Q: How does an antibody grip a site made mostly of loops, where prolines, cysteines and aromatic rings lie among charged groups and exposed backbone? The target is a DUF6171 family protein from Paenibacillus.

Target: MKISEAKIALLVEMASRSRPAVEDAEYERRVSICADCPGLQYGKTCRYCGCLVQVRAKLVESTCPFPYEPRWT

Starting antibody Fv: VH: QVQLQETGGGLVQPGASMKLSCKASGFTDDIGYTYWVRQRPGQGLEWVAWILPYNGGTDYNDKVKGRATITRDTSSNTAYLQMSSLTSEDTAVYYCARLDNRGDYWGQGTTVTVSS VL: DIVLTQTPLTLPVSPGQRATISCRASQSLLKSGTNFLQWYQQKPGQPPKLLVYWASRLYSGVPARFSGSGSGTDFTLTIHPVEPEDFATYFCQQDFDDPMTFGGGTKLEIK

In silico complex, binder last:
């Protein structure tokens, strides 16, 4: 199922309105780690949670679900 | 402290259905995915199904696809494996397991025996 | 499906000696610098216990006498020195691709 960049941006905005969001620099750091991750599927989702990586990376309370050793905290 | 415990095993007749439960305790968040692995008598390990955190996505071994359903109830921290149309090839110890960003966790297993 | 072939099927050793168990994958398990290959120990009546993840990373609480090595398609679990509690069956497992699969097992037996 294809999801547009515009819809992803909207979902990120909606998530950040409802829960504490990280600063832009931390967000970009987390997203860049996910972009290089063997668990990334279709350029957008994480194999280990089925979540949009940009949405998950935006939230202060999130942790990386990568097995054994999270790639970001 | 951290535990997975399977229940629901036992003796069933061919063609019957079963529902196994996996209760998780001692976990502080729900970021791990849950899966079932079975082991036939005297044989190796075979993955059966898994369910993801968050979106609840599932997948199944081809041998059980169409007759197996994995679900979870987050309020009780319990995952379930239902299977129908059981045959003697489904006789095994069924383990539930969890893999998350801290590690690997297995229950003690529950035995399902399918015989006439 | 990715096939994992373990050798030997049975490995007789004496306590104090070195045991070496091989696992060969039908395709490479290496992606982005990580080998998606695990080693498990299983004793009768018990669930598998993780020993090594990502081919060479020792899991928390596992004694240092266990070590894993290899990359791509060829992997090795080494136990040195073998202790009496190590007599068990050992499985390799891959989670590189779905479905996850296990090797057929290697039974470590007292010589």
């Amino acid at each position: 199922m294809k999801i547009s960049e515009a819809k992803i941006a909207l979902l990120v905005e909606m998530a950040s309105r409802s829960r504490p969001a990280v600063e832009d620099a931390e967000y970009e750091r987390r997203v860049s780690i996910c972009a290089d991750c063997p668990g990334l599927q279709y350029g957008k989702t994480c194999r280990y949670c089925g979540c949009l990586v940009q949405v998950r990376a935006k939230l202060v309370e999130s942790t990386c679900p990568f097995p054994y050793e999270p790639r970001w905290t | 402290q951290v535990q997975l415990q399977e229940t629901g095993g036992g003796l069933v007749q061919p063609g019957a259905s079963m529902k196994l439960s996996c209760k998780a305790s001692g976990f502080t968040d729900d970021i791990g995915y849950t899966y079932w692995v079975r082991q036939r008598p005297g044989q190796g390990l075979e993955w059966v199904a898994w369910i993801l955190p968050y979106n609840g996505g599932t997948d199944y071994n081809d041998k059980v696809k169409g007759r197996a359903t994995i679900t979870r109830d987050t309020s009780s921290n319990t995952a379930y494996l239902q299977m129908s149309s059981l045959t003697s090839e489904d006789t095994a110890v069924y383990y539930c397991a969890r893999l998350d960003n801290r590690g690997d966790y297995w229950g003690q297993g529950t035995t399902v025996t399918v015989s006439s | 499906d990715i096939v994992l072939t373990q050798t030997p099927l049975t490995l007789p050793v004496s306590p104090g000696q070195r045991a070496t168990i091989s696992c060969r994958a039908s395709q490479s398990l290496l992606k982005s610098g990580t080998n998606f290959l695990q080693w498990y120990q299983q004793k009768p009546g018990q669930p598998p216990k993780l020993l090594v993840y990502w081919a060479s990373r020792l899991y928390s609480g596992v004694p240092a006498r266990f070590s894993g090595s290899g990359s791509g398609t060829d992997f090795t679990l080494t136990i040195h020195p073998v202790e009496p509690e190590d007599f068990a069956t050992y499985f390799c497992q891959q989670d590189f691709d779905d479905p996850m699969t296990f090797g057929g097992g290697t039974k470590l037996e007292i010589k």

A: It must cover the nonpolar surfaces while giving polar groups partners in place of water. All structures and outcomes here are computational predictions, and none has been measured. Numbering runs sequentially along each chain, and each trial is built on and compared with the best design so far, called the reference.

Q: What comes of heavy-chain G103D + light-chain S32Y + F36Y?

A: The trial ranks far lower. In the reference, light-chain Ser32 and Phe36 of CDR-L1 rest against target Pro38, and heavy-chain Gly103 grazes target Tyr68. The variant cannot be placed reliably, so contacts cannot assign blame.

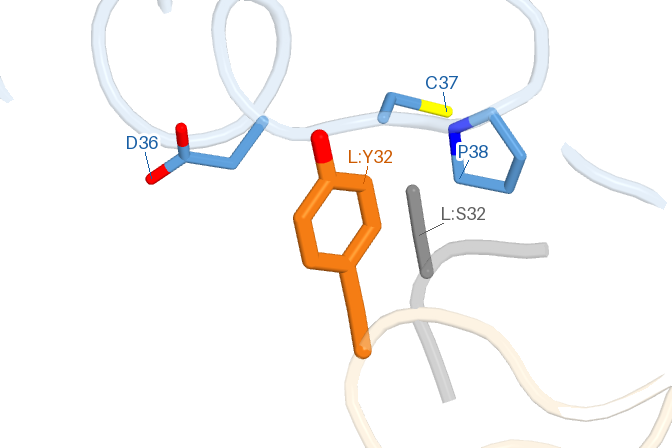
Light-chain S32Y beside target Asp36, Cys37 and Pro38, with the old side chain gray, the new orange and the target blue. Each close-up shows one of several predicted models, with close polar atoms joined by dashes; some don't hold up in repeat predictions, and the text doesn't count them.

Q: And heavy-chain R102P, in CDR-H3?

A: It is predicted to be deleterious. Either residue only brushes target Tyr68, but neighboring heavy-chain Asn101 trades target Pro65 for Tyr68 and the Phe66 backbone. Proline's rigidity may reshape the loop.

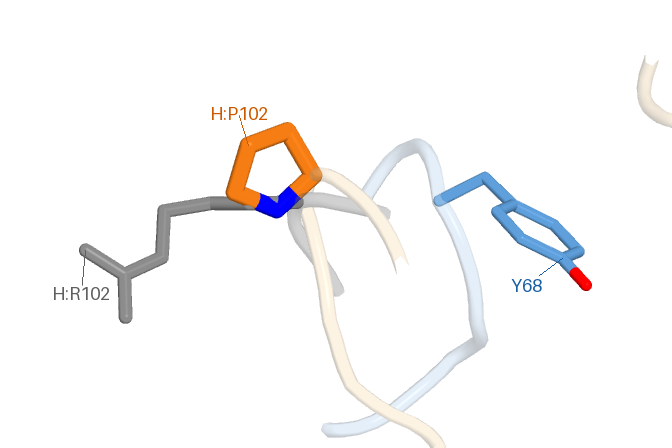
Heavy-chain R102P near target Tyr68.

Q: What about light-chain S32N + F36L + R57K?

A: The set is predicted to be neutral. Light-chain Asn32 adds hydrogen bonds to the backbone of target Asp36 and Cys37, while the leucine gives up most of phenylalanine's packing, so the two may cancel. The lysine keeps the salt bridge to target Glu69.

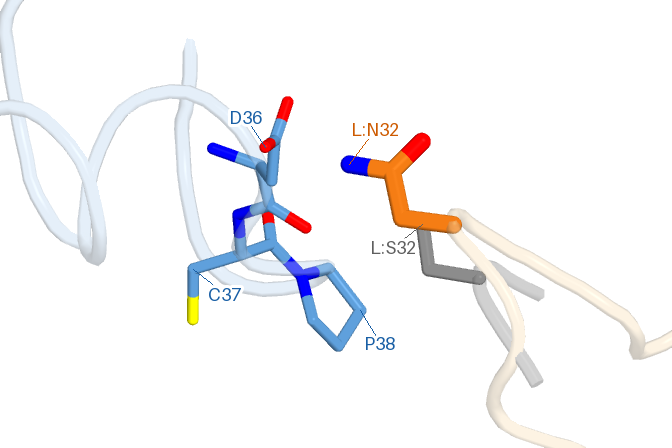
Light-chain S32N with target Asp36, Cys37 and Pro38.

Q: How does heavy-chain N55H + light-chain S32P + Y53K fare?

A: It ranks worse. The histidine loses a hydrogen bond to the target Gly50 backbone, and the proline leaves target Pro38. Light-chain Lys53 swaps tyrosine's packing and hydrogen bond with target Glu69 for a salt bridge, apparently without making up the losses.

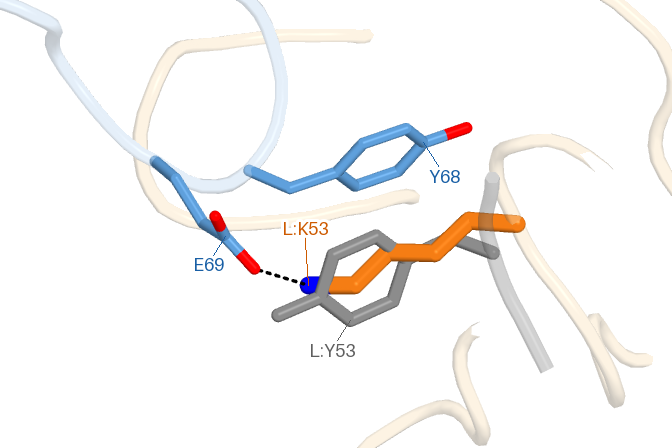
Light-chain Y53K beside target Tyr68 and Glu69.

Q: And heavy-chain L52K + D100M + light-chain F36V?

A: This is far inferior by the score, with no dependable binding geometry. Heavy-chain Leu52 ordinarily lies against target Tyr48 and Cys49, where burying a charge could be costly, but that replacement is not isolated.

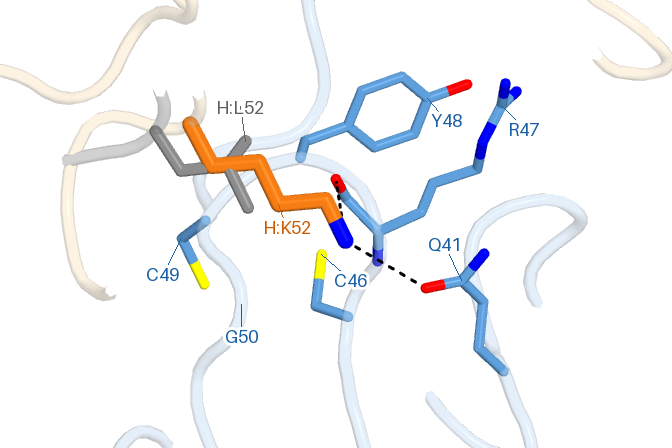
Heavy-chain L52K near target Arg47, Tyr48 and Cys49.

Q: What follows from heavy-chain I31G + N101T + light-chain D98I?

A: They are expected to hurt. The threonine still touches target Pro65 and Pro70 but lacks asparagine's hydrogen bond to the target Cys64 backbone. The salt bridge from light-chain Asp98 to target Arg47 also disappears. Either polar loss could matter.

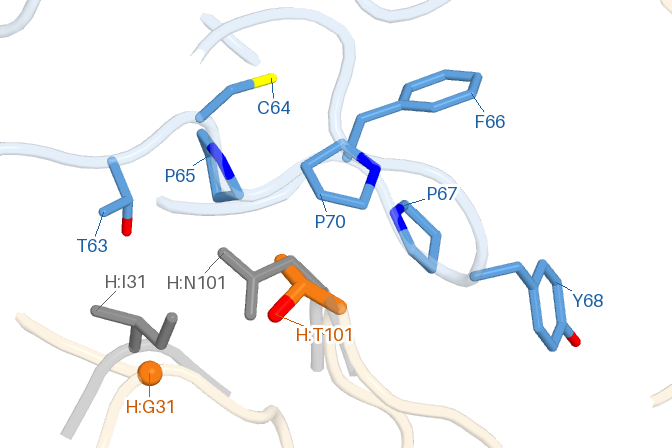
Heavy-chain N101T + I31G around target Cys64, Pro65 and Pro70.

Q: How about heavy-chain P53F + G103I + light-chain K31M?

A: It ranks far worse, and its docking is uncertain. In the reference, heavy-chain Pro53 meets target Cys49, and light-chain Lys31 donates a hydrogen bond to the target Pro38 backbone. Methionine's side chain cannot do that, which is one possible cause.

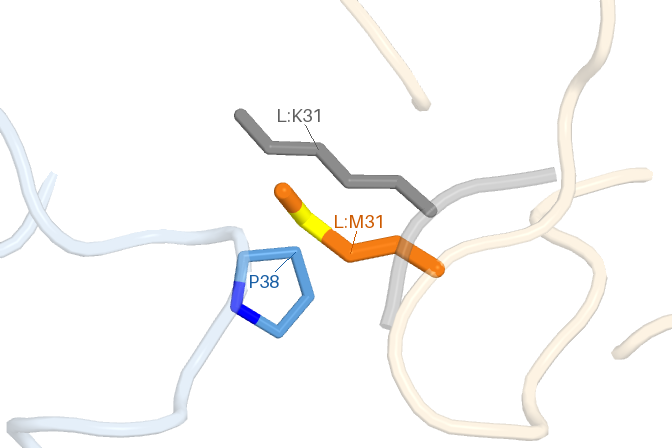
Light-chain K31M next to target Pro38.

Q: And heavy-chain N101L + light-chain K31L + Y53V?

A: They are predicted to be strongly deleterious. The original side chains hydrogen-bond to target Cys64, Pro38 and Glu69, respectively, and their aliphatic replacements cannot. That is a plausible reason, though no trustworthy complex emerges to check it.

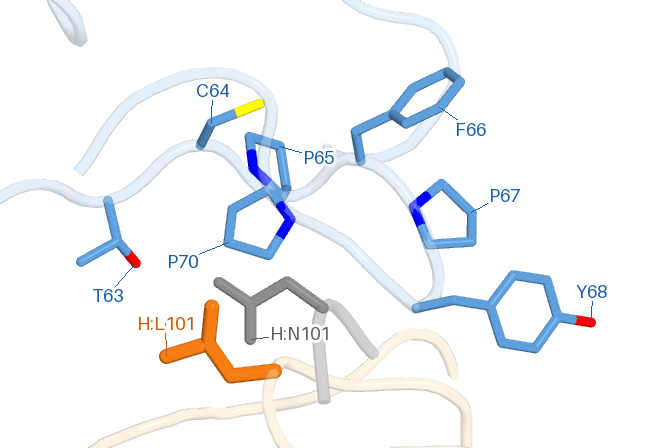
Heavy-chain N101L, laid onto the reference pose, near target Cys64, Pro65 and Pro70.

Q: What does light-chain P99R do in CDR-L3?

A: It ranks higher and becomes the reference. Neither residue contacts the target steadily, so the effect is probably indirect, perhaps through a freer loop. Backbone hydrogen bonds appear from heavy-chain Gly32 to target Tyr48 and from light-chain Asp97 to target Arg47, while some packing on target Cys49, Gly50 and Phe66 is lost.

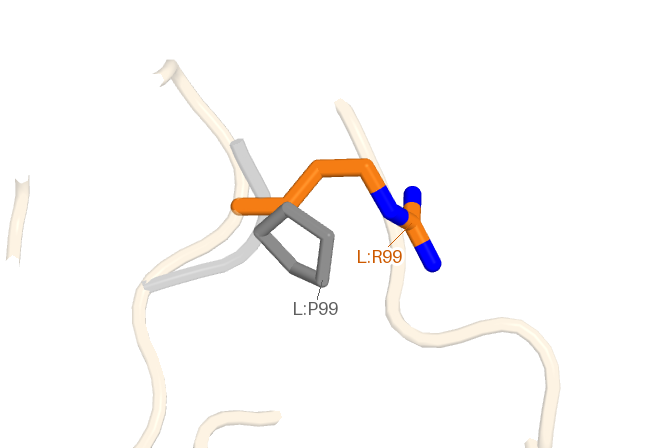
Light-chain P99R, with no target residue close enough to draw.

Q: What about light-chain Y53W + Y59W + F96W?

A: The trial ranks far lower. Light-chain Trp59 gains packing on target Tyr68, and light-chain Trp96 keeps the backbone bond to target Arg47. However, light-chain Trp53 loses the hydrogen bond to target Glu69, and heavy-chain Gly32 and Tyr33 release target Tyr48. The larger rings may shift the whole fit.

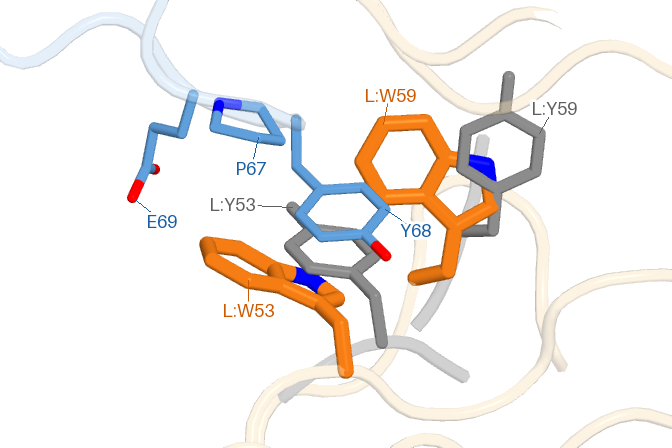
Light-chain Y53W + Y59W by target Pro67, Tyr68 and Glu69.

Q: And light-chain S32R + F36Y + Y59E?

A: It is inferior by the score. The arginine bonds to the backbone of target Asp36 and Cys37, but the new tyrosine only skims target Pro38 and the glutamate finds no steady partner. Heavy-chain Gly32 and Tyr33 again lose target Tyr48, which may contribute.

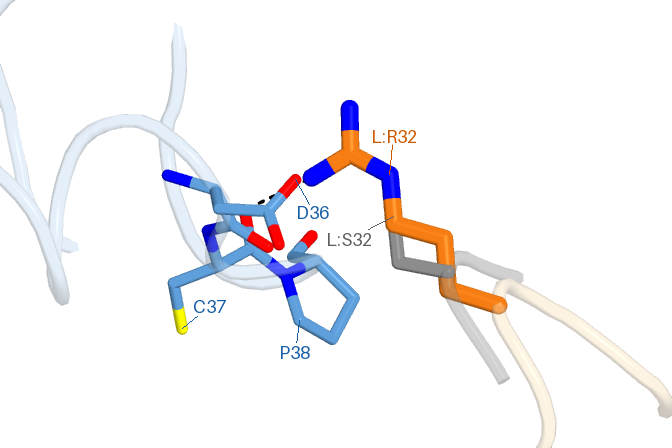
Light-chain S32R alongside target Asp36, Cys37 and Pro38.

Q: How does heavy-chain I31E + light-chain R57S + F96Y compare?

A: It ranks about level. Heavy-chain Glu31 exchanges packing on target Pro65 for a salt bridge to target Arg56, while light-chain Ser57 forfeits the bridge to target Glu69, possibly an even trade. The tyrosine preserves the backbone bond to target Arg47.

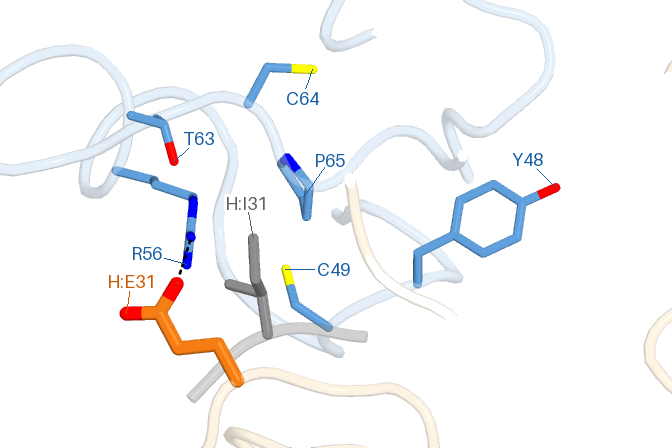
Heavy-chain I31E near target Arg56 and Pro65.

Q: What of heavy-chain Y33H + L99D + light-chain F36N?

A: They are expected to hurt greatly, and the complex cannot be modelled with confidence. The original residues cover target Tyr48, Pro67, Tyr68 and Pro38. More polar side chains probably suit those rings poorly.

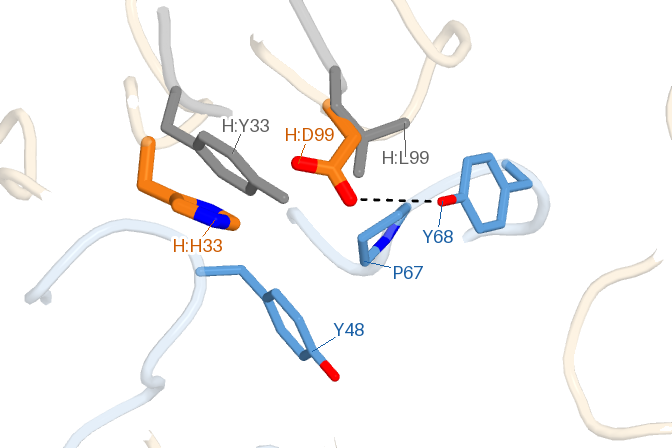
Heavy-chain L99D + Y33H with target Tyr48, Pro67 and Tyr68.

Q: And heavy-chain R102Y + G103L + light-chain R57K?

A: This ranks far worse. The tyrosine reaches target Pro70 and the lysine still pairs with target Glu69, but the leucine makes no lasting contact and CDR-H1 contacts with target Tyr48 vanish. Each trial replacing heavy-chain Gly103 so far falls steeply, suggesting that CDR-H3 needs glycine's small size or flexibility, although none changes it alone.

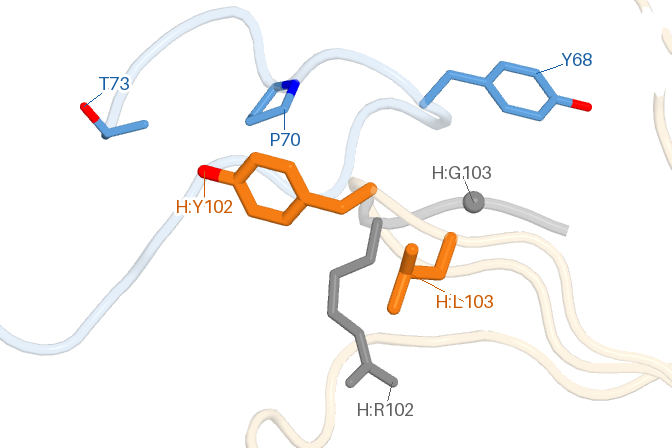
Heavy-chain R102Y + G103L near target Tyr68, Pro70 and Thr73.

Q: What comes of heavy-chain R102K + light-chain S32K + T34V?

A: The set is predicted to be beneficial and becomes the reference. Light-chain Lys32 keeps serine's contact with target Pro38 and adds a salt bridge to target Asp36. Light-chain Val34 settles against that proline, which threonine only grazes, while heavy-chain position 102 stays peripheral. Charge pairing and nonpolar packing plausibly both contribute.

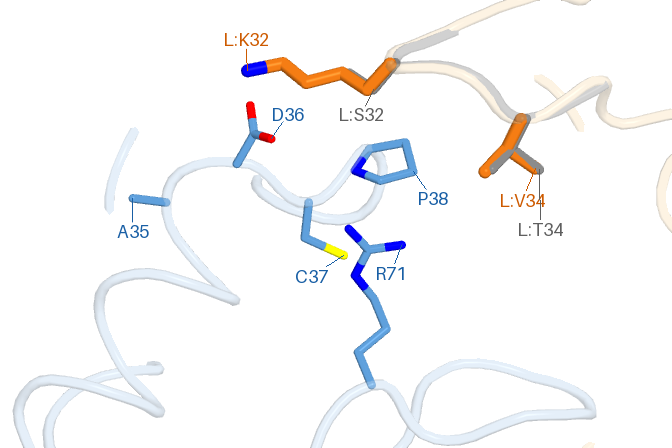
Light-chain S32K + T34V beside target Asp36 and Pro38.

Q: How about heavy-chain P53F + D104V + light-chain D97T?

A: It is superior by the score, and all three are carried forward. The replaced residues explain little: phenylalanine loses proline's contact with target Cys49, valine stays at the edge of target Tyr68, and threonine retains the backbone bond to target Arg47. The gain may come from heavy-chain Gly32 and Tyr33, which now bond to the backbone of target Tyr48 and Arg47, even as heavy-chain Asn55 releases target Gly50.

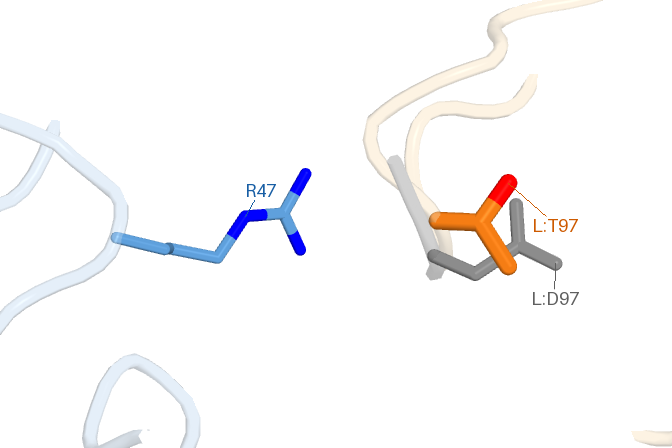
Light-chain D97T next to target Arg47.

Q: And heavy-chain T34I + Y54G + light-chain L37F?

A: The trial is predicted to be neutral, so the reference stays. Glycine gives up most of tyrosine's packing on target Cys49 and Cys51, while the other two positions remain off the interface. Light-chain Phe36 regains target Phe66, perhaps compensating.

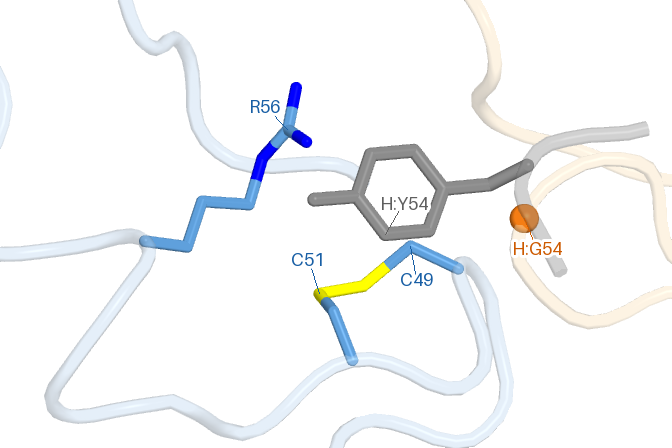
Heavy-chain Y54G near target Cys49, Cys51 and Arg56.

Q: Which design ranks best overall?

A: The one carrying heavy-chain P53F + R102K + D104V and light-chain S32K + T34V + D97T + P99R. It ranks far above the start, with a confidently predicted interface.

Its sequence: VH: QVQLQETGGGLVQPGASMKLSCKASGFTDDIGYTYWVRQRPGQGLEWVAWILFYNGGTDYNDKVKGRATITRDTSSNTAYLQMSSLTSEDTAVYYCARLDNKGVYWGQGTTVTVSS VL: DIVLTQTPLTLPVSPGQRATISCRASQSLLKKGVNFLQWYQQKPGQPPKLLVYWASRLYSGVPARFSGSGSGTDFTLTIHPVEPEDFATYFCQQDFTDRMTFGGGTKLEIK

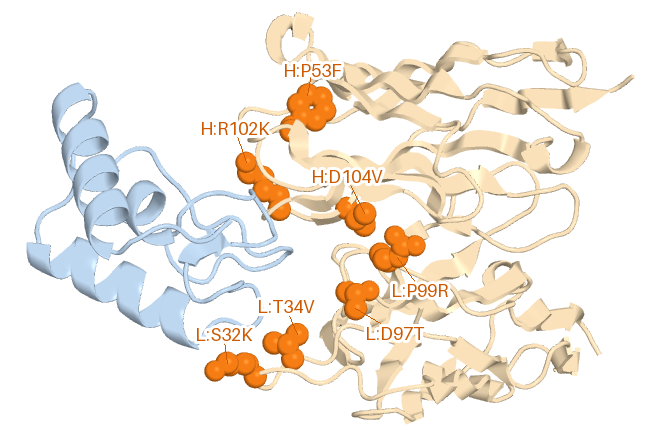
The final complex, target pale blue and binder pale orange, with side chains that differ from the start as orange spheres.

Q: What does this target want from a binder?

A: The predictions favor nonpolar or aromatic cover for its rings. Heavy-chain Leu99 and light-chain Leu50, Tyr53, Trp54 and Tyr59 surround target Tyr68. Heavy-chain Tyr33 and Leu52 meet target Tyr48, and light-chain Val34 and Phe36 meet target Pro38.

They also favor complementary charges, with light-chain Lys32, Arg57 and Asp98 facing target Asp36, Glu69 and Arg47, respectively. Hydrogen bonds to the target backbone come from the side chains of heavy-chain Asn101 and light-chain Lys31, and from the backbone of heavy-chain Gly32 and Asp100.

The predictions disfavor stripping those donor side chains, putting charges at heavy-chain Leu52 or Leu99, and replacing heavy-chain Gly103 or light-chain Tyr53, though each of these cautions rests on combined replacements.